# Designing a nanobody against a Roseomonas RusA endonuclease

An arginine stood out at one edge of the binding site, on a loop that also carried a glutamate. Beside it lay a mostly nonpolar surface rich in alanine, with a second arginine and glutamate at the other end. The target was a RusA family crossover junction endodeoxyribonuclease from Roseomonas, and the binder was a nanobody (VHH). All structures and outcomes described here were computed, and none was measured in an experiment.

Target sequence: MDGSADITLVLPEPPSANRLFREISIAGKPRRVRTSEYNRWREAATAAVAQQSAADRIEGTYRLRLTVPKQRQRDLSNNIKATEDLLQLAGVVKNDLACELITVRRDLSREPGHLLVELWAS

Starting nanobody, numbered sequentially along its chain: QVQLVESGGGLVQAGGSLRLSCAASGFTDDITITYWYRQAPGKEREWVAAILTSSGGTEYADSVKGRFTISRDNAKNTVYLQMNSLKPEDTAVYYCYVPQGGKYWGQGTQVTVSA

In the starting model, binder I33, Y35 and W47 covered the target helices around T46, A50 and L89, while binder Y37, Y97 and W105 gathered around target A55. CDR2 faced target R42 and E43, and CDR3 reached target R57. Each design was made from, and compared with, the current lead, meaning the best design up to that point. Mutations always refer to the binder.

1. The first design was I33V/K103Y. In CDR1, I33 had rested against target T46 and L89, and in CDR3, K103 had lain against target R57. Predicted binding was improved, and the double mutant became the current lead. V33 kept only the L89 contact, while binder Y35 and L52 took up target T46. Y103 spread across target R57, E59 and G91 and hydrogen-bonded to the backbone of K94, although binder P99 lost its backbone hydrogen bond to R57. Replacing a positive charge beside an arginine with a broad ring plausibly helped, but the two mutations were not tested separately.

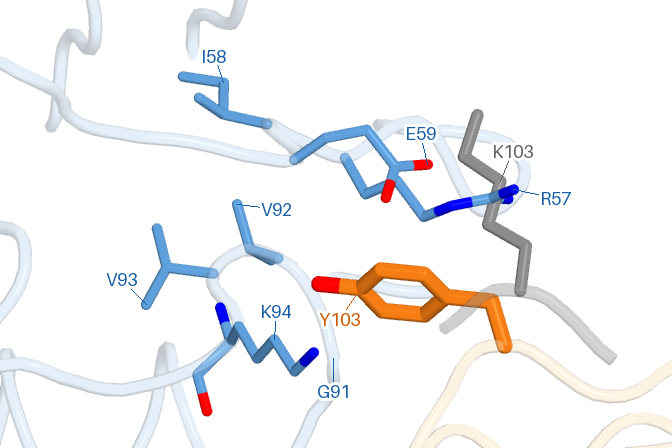
K103Y near target R57, E59, G91 and K94, with the old side chain in gray, the new one in orange and target residues in blue. The close-ups each come from a single predicted structure, whose polar contacts are dashed; the text counts only contacts that most of the models share.

2. G57F placed an aromatic ring in CDR2, where the glycine had only grazed target E43. The design was predicted to bind far worse and was set aside. No reliable binding pose emerged. The position may have lacked room for a side chain, or the loop may have needed a backbone shape that glycine adopts easily.

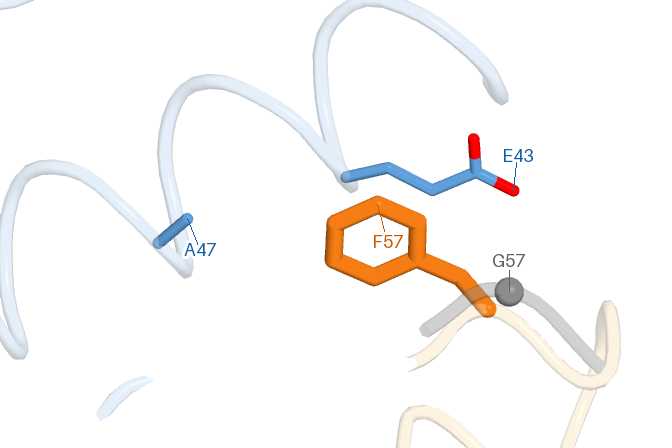
G57F beside target E43 and A47.

3. In T34M/Y103Q, the threonine had made no consistent target contact, whereas the tyrosine had touched target R57, E59, G91 and K94. The pair was expected to hurt binding and was not kept. M34 also lacked a steady contact. Q103 stayed against R57 and hydrogen-bonded to the backbone of target A55, while binder Y37 lost its own bond there and P99 regained its bond to R57. Reduced coverage by residue 103 was a likely cause, though an indirect effect of M34 remained possible.

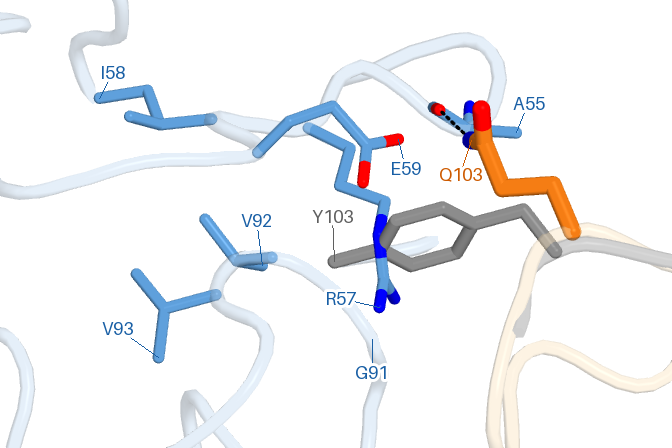
Y103Q among target A55, R57, E59 and G91.

4. Y35T/P99K altered two residues near the middle of the site. Y35 had contacted target T46 and A50 and hydrogen-bonded to the backbone of A90, and P99 had sat against target G91. Predicted binding was greatly reduced, so the current lead stood. The variant could not be placed on the target with confidence. Either removing the ring or bringing a charge onto this nonpolar surface could have been responsible.

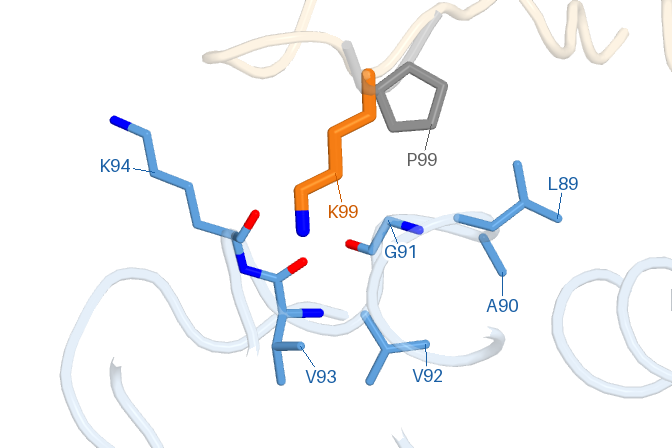
P99K near target L89, A90 and G91, with the variant laid onto the earlier design's pose.

5. L52N exchanged a CDR2 leucine, which had lain against target R42, E43 and T46, for a polar residue of similar size. The mutation was predicted to destabilize the complex severely and was dropped. Modelling gave no dependable pose. Leucine probably covered the nonpolar portions of those target side chains, a role poorly suited to an amide.

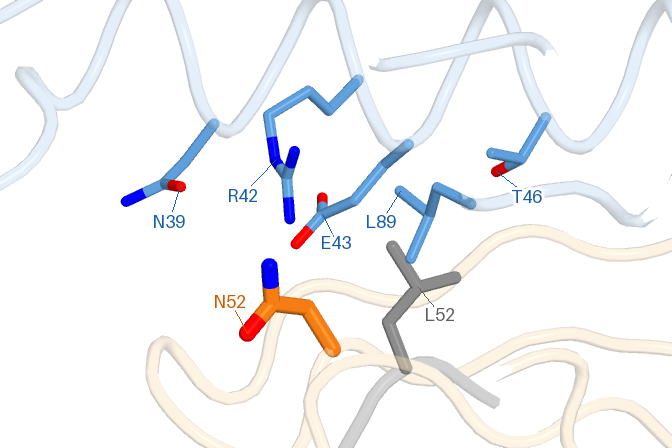
L52N facing target R42, E43, T46 and L89.

6. T53W/Y103D enlarged a CDR2 residue that had no steady target contact and put an acid in place of the tyrosine spanning target R57, E59, G91 and K94. This design was predicted to bind much worse and was discarded. W53 found no lasting partner, and D103 formed a salt bridge with R57 but gave up the tyrosine's other contacts. The ion pair apparently did not make up for those losses, although the tryptophan might also have disturbed CDR2.

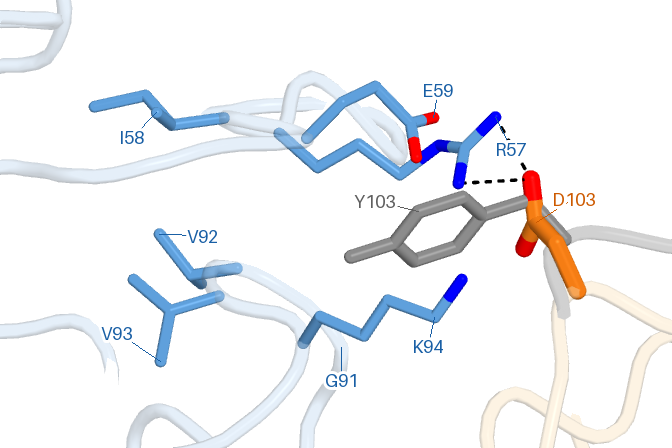
Y103D with target R57, E59, G91 and K94.

7. E59M replaced the binder's own E59, in CDR2, which had touched target E43 and A47 with its charge close to that of E43. The mutation was predicted to stabilize the complex and was carried into the current lead. M59 retained both contacts and added target T46, which binder L52 ceased to touch. Methionine probably relieved the repulsion between the two acids while offering a flexible, nonpolar chain to the helix.

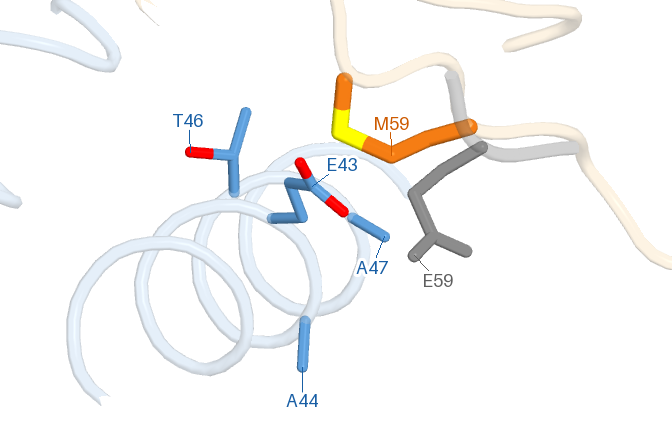
Binder E59M against target E43, T46 and A47.

8. L52I moved the branch point of a side chain that now touched target R42, E43 and L89. Predicted binding was essentially unchanged, and leucine was retained. I52 kept R42 and E43 but not L89, and binder S55 lost its hydrogen bond to E43. A nonpolar residue of this size seemed sufficient in either shape.

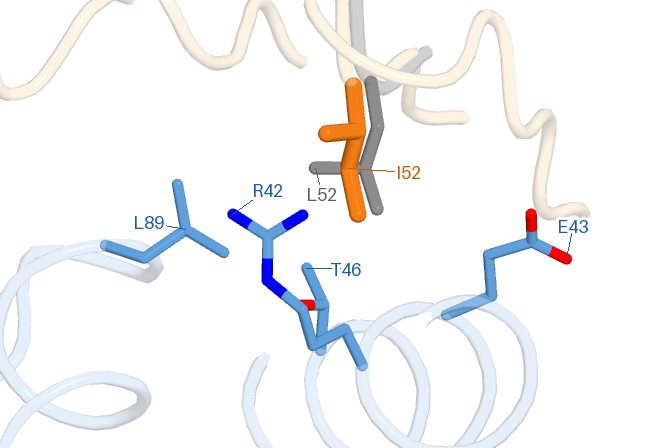
L52I near target R42, E43, T46 and L89.

9. L52N was tried again, now alongside binder M59, replacing the leucine that contacted target R42, E43 and L89. It was expected to hurt greatly and was rejected. N52 only brushed R42. Binder S54 and S55 lost their hydrogen bonds to target R42 and E43, and S55 also left target N39. This suggested that a hydrophobic residue at position 52 held the neighbouring serines against the helix.

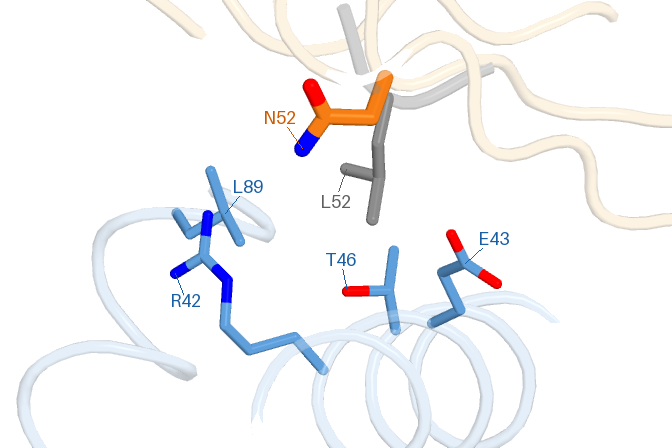
L52N beside target R42, E43, T46 and L89.

10. Y35V removed the ring that lay on target T46 and A50, together with the hydrogen bond to the backbone of A90. Predicted binding was sharply reduced, and the tyrosine stayed. No convincing pose was found. Valine, like the threonine in design 4, was probably too short to span the target helices, so hydrophobicity alone seemed insufficient here.

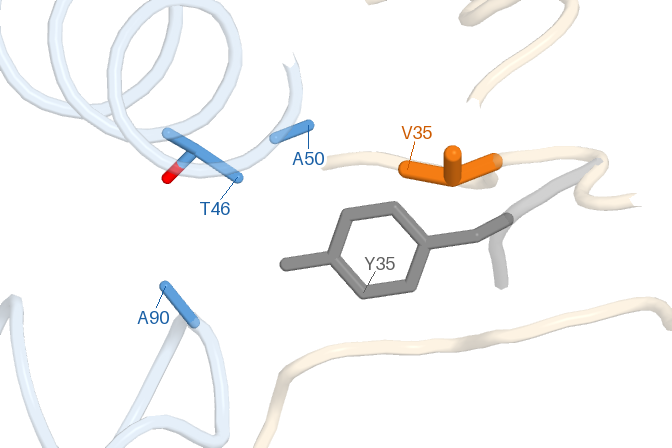
Y35V with target T46, A50 and A90.

11. G57K introduced a positive charge where the binder's glycine had lightly touched target E43. The design was predicted to bind far worse and was not pursued. It had no trustworthy pose in which to assess a salt bridge. As with phenylalanine, crowding or backbone strain may have outweighed anything the side chain offered.

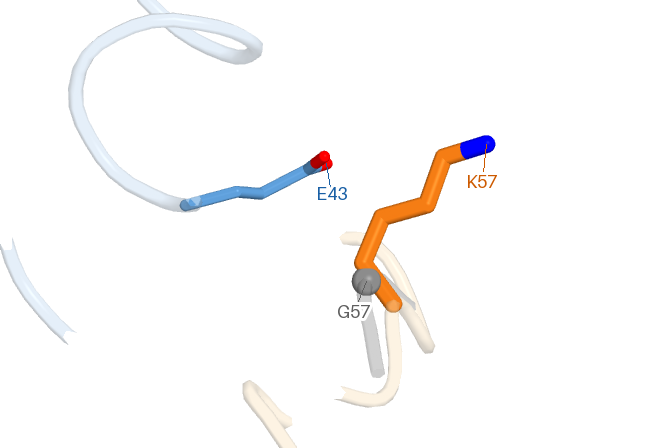
G57K next to target E43.

12. Y97P put proline at the base of CDR3, where the tyrosine had leaned on target A55. Predicted binding stayed about level, and the current lead was kept. P97 made no consistent target contact. Binder T32 gained packing and a backbone hydrogen bond at target L89, binder V33 moved from L89 to A90, and binder S55 lost target N39 and E43. Either these shifts balanced out or the tyrosine had contributed little.

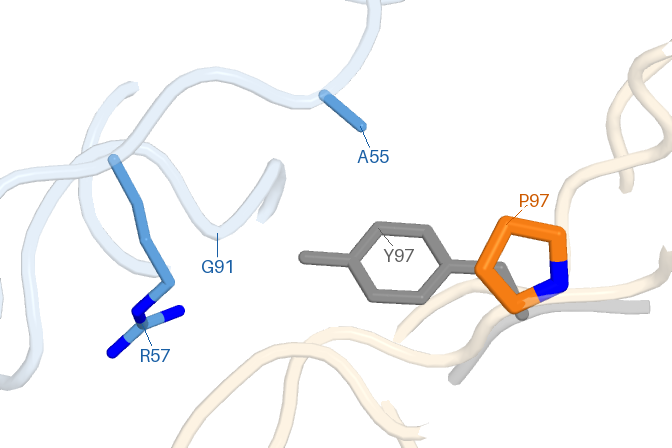
Y97P near target A55, R57 and G91.

13. G57N substituted a small, neutral amide for the glycine that skimmed target E43. The mutation was predicted to destabilize the complex strongly and was abandoned. N57 did lie against E43 and hydrogen-bond to it, but binder L52 and S54 lost target R42, and binder S55 lost target N39. The local gain apparently came at the cost of the fit of the surrounding loop.

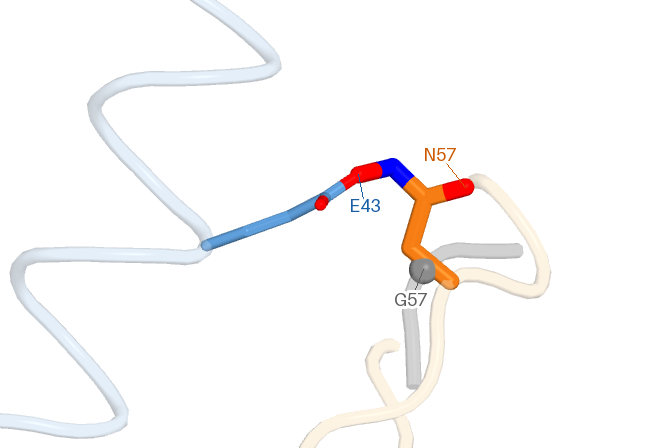
G57N alongside target E43.

14. Y103D was made alone, removing the tyrosine that covered target R57, E59 and G91 and bonded to the backbone of K94. Predicted binding was much reduced, leaving the current lead in place. D103 formed a salt bridge with R57 but also sat near the negative charge of target E59, and binder Y37 lost its hold on target A55. Repulsion and lost packing probably both counted, and the predicted penalty did not require the T53W of design 6.

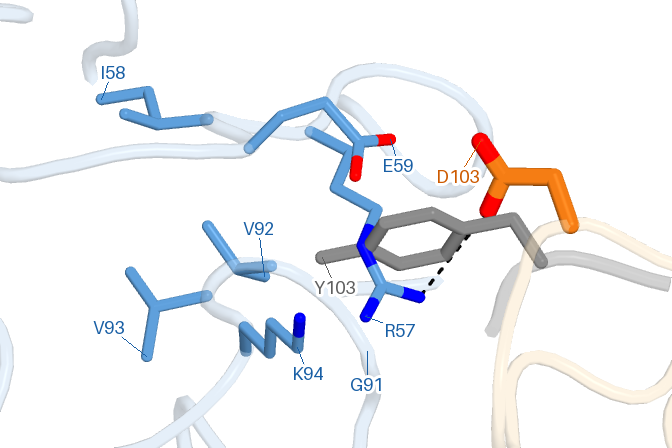
Y103D among target R57, E59, G91 and K94.

15. T32L lengthened a CDR1 residue that had scarcely reached target L89. The design was predicted to bind better and became the current lead. L32 settled against L89, and binder Y35 added packing against target A90. Pairing two leucines likely extended the hydrophobic part of the interface.

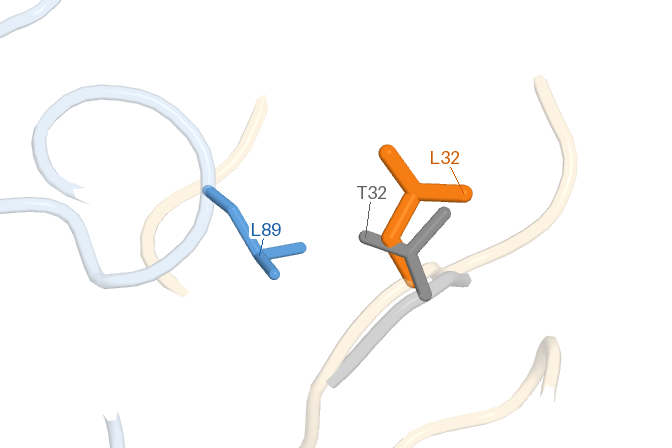
T32L beside target L89.

16. Y103D was repeated with binder L32 present, again replacing the tyrosine that met target R57, E59, G91 and K94. It was expected to hurt badly and was not adopted. D103 paired with R57 while lying close to the like charge of target E59, and the nanobody shifted. Binder V33 traded target L89 for T46, binder Y35 lost packing on T46 and A90, and both Y35 and W47 reached target A54. The disturbance at one edge thus appeared to spread across the site.

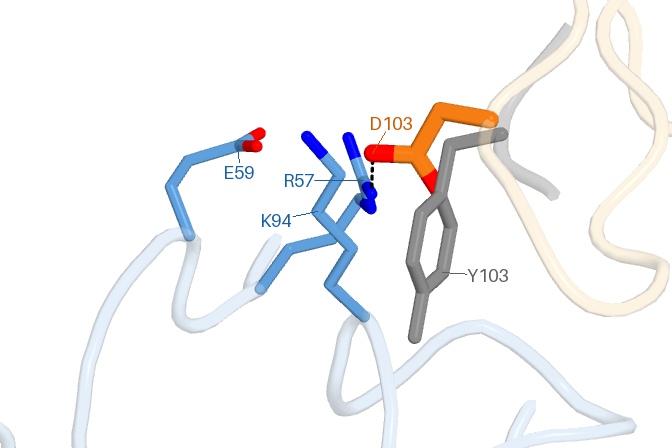
Y103D near target R57, E59 and K94, with the old binder laid onto the new pose.

17. S55H/Y103R changed both ends of the interface. S55 had touched target N39 and hydrogen-bonded to E43, while Y103 had spanned target R57, E59, G91 and K94. Predicted binding was little changed, and neither mutation was kept. H55 preserved the serine's contacts and added packing on E43. R103 lay against R57 despite their like charges and hydrogen-bonded to the backbone of target A55, while binder P99 recovered its bond to R57. These gains may have offset the loss of the ring, but the share of each mutation was unknown.

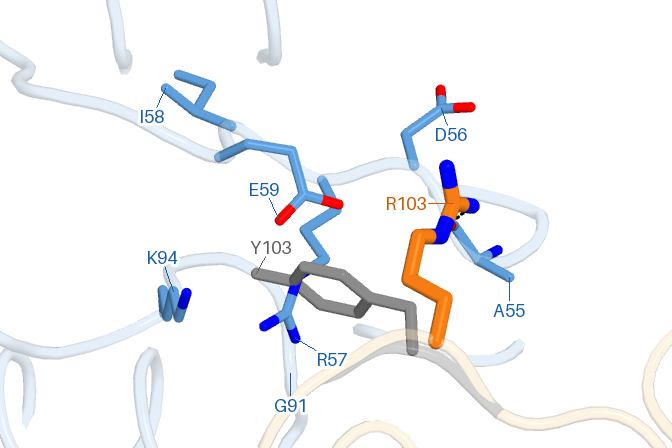
Y103R with target A55, R57, E59 and G91.

18. Y97R placed a long, charged side chain where the tyrosine had contacted target A55. The design was predicted to bind about as well as the current lead, which was retained. R97 still touched A55. Binder Y37 left A55 and hydrogen-bonded to the backbone of target A50, binder V33 moved from target L89 to A90, and binder L52 gained target T46. Together with Y97P, this suggested a tolerant position.

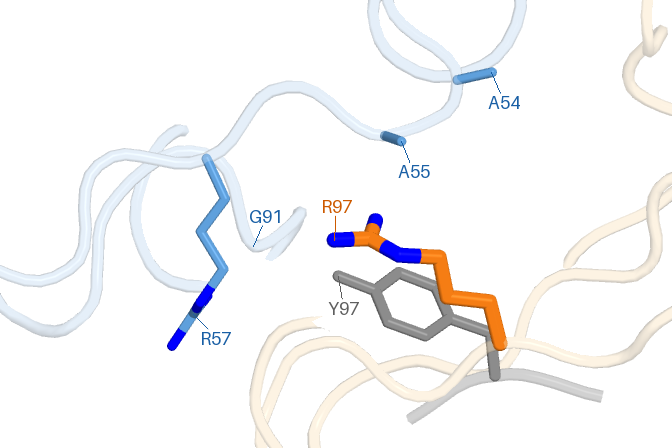
Y97R near target A54, A55, R57 and G91.

The best design overall was design 15, which carried T32L/I33V/E59M/K103Y. It was predicted to bind far better than the starting nanobody, and its interface was modelled with confidence.

Final sequence: QVQLVESGGGLVQAGGSLRLSCAASGFTDDILVTYWYRQAPGKEREWVAAILTSSGGTMYADSVKGRFTISRDNAKNTVYLQMNSLKPEDTAVYYCYVPQGGYYWGQGTQVTVSA

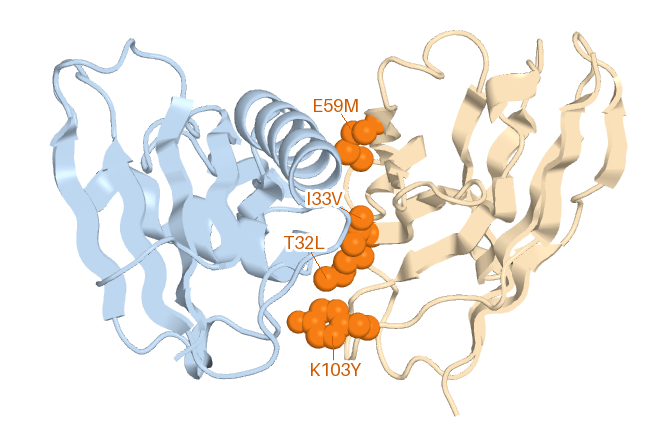
The whole final complex, with the target in pale blue, the binder in pale orange and the side chains that differ from the start as orange spheres.

For this target, the predictions favored broad nonpolar coverage, secured by tyrosines that hydrogen-bonded to the target backbone: binder Y35 to A90, Y37 to A55 and Y103 to K94. Binder L32 and V33 covered target L89, while leucine or isoleucine at position 52 and methionine at position 59 suited the helix around target E43. Binder S54 and S55 supplied hydrogen bonds at that edge. Framework residues Y37, R45, W47 and W105 also took part, although they were never varied, and position 97 accepted very different side chains.

The predictions disfavored shrinking binder Y35, putting asparagine at position 52, and every tested replacement of binder G57. They also argued against acids at binder positions 59 and 103, each of which faced a target glutamate. Even beside target R57, a large side chain with wide contacts was preferred to a short one offering a salt bridge.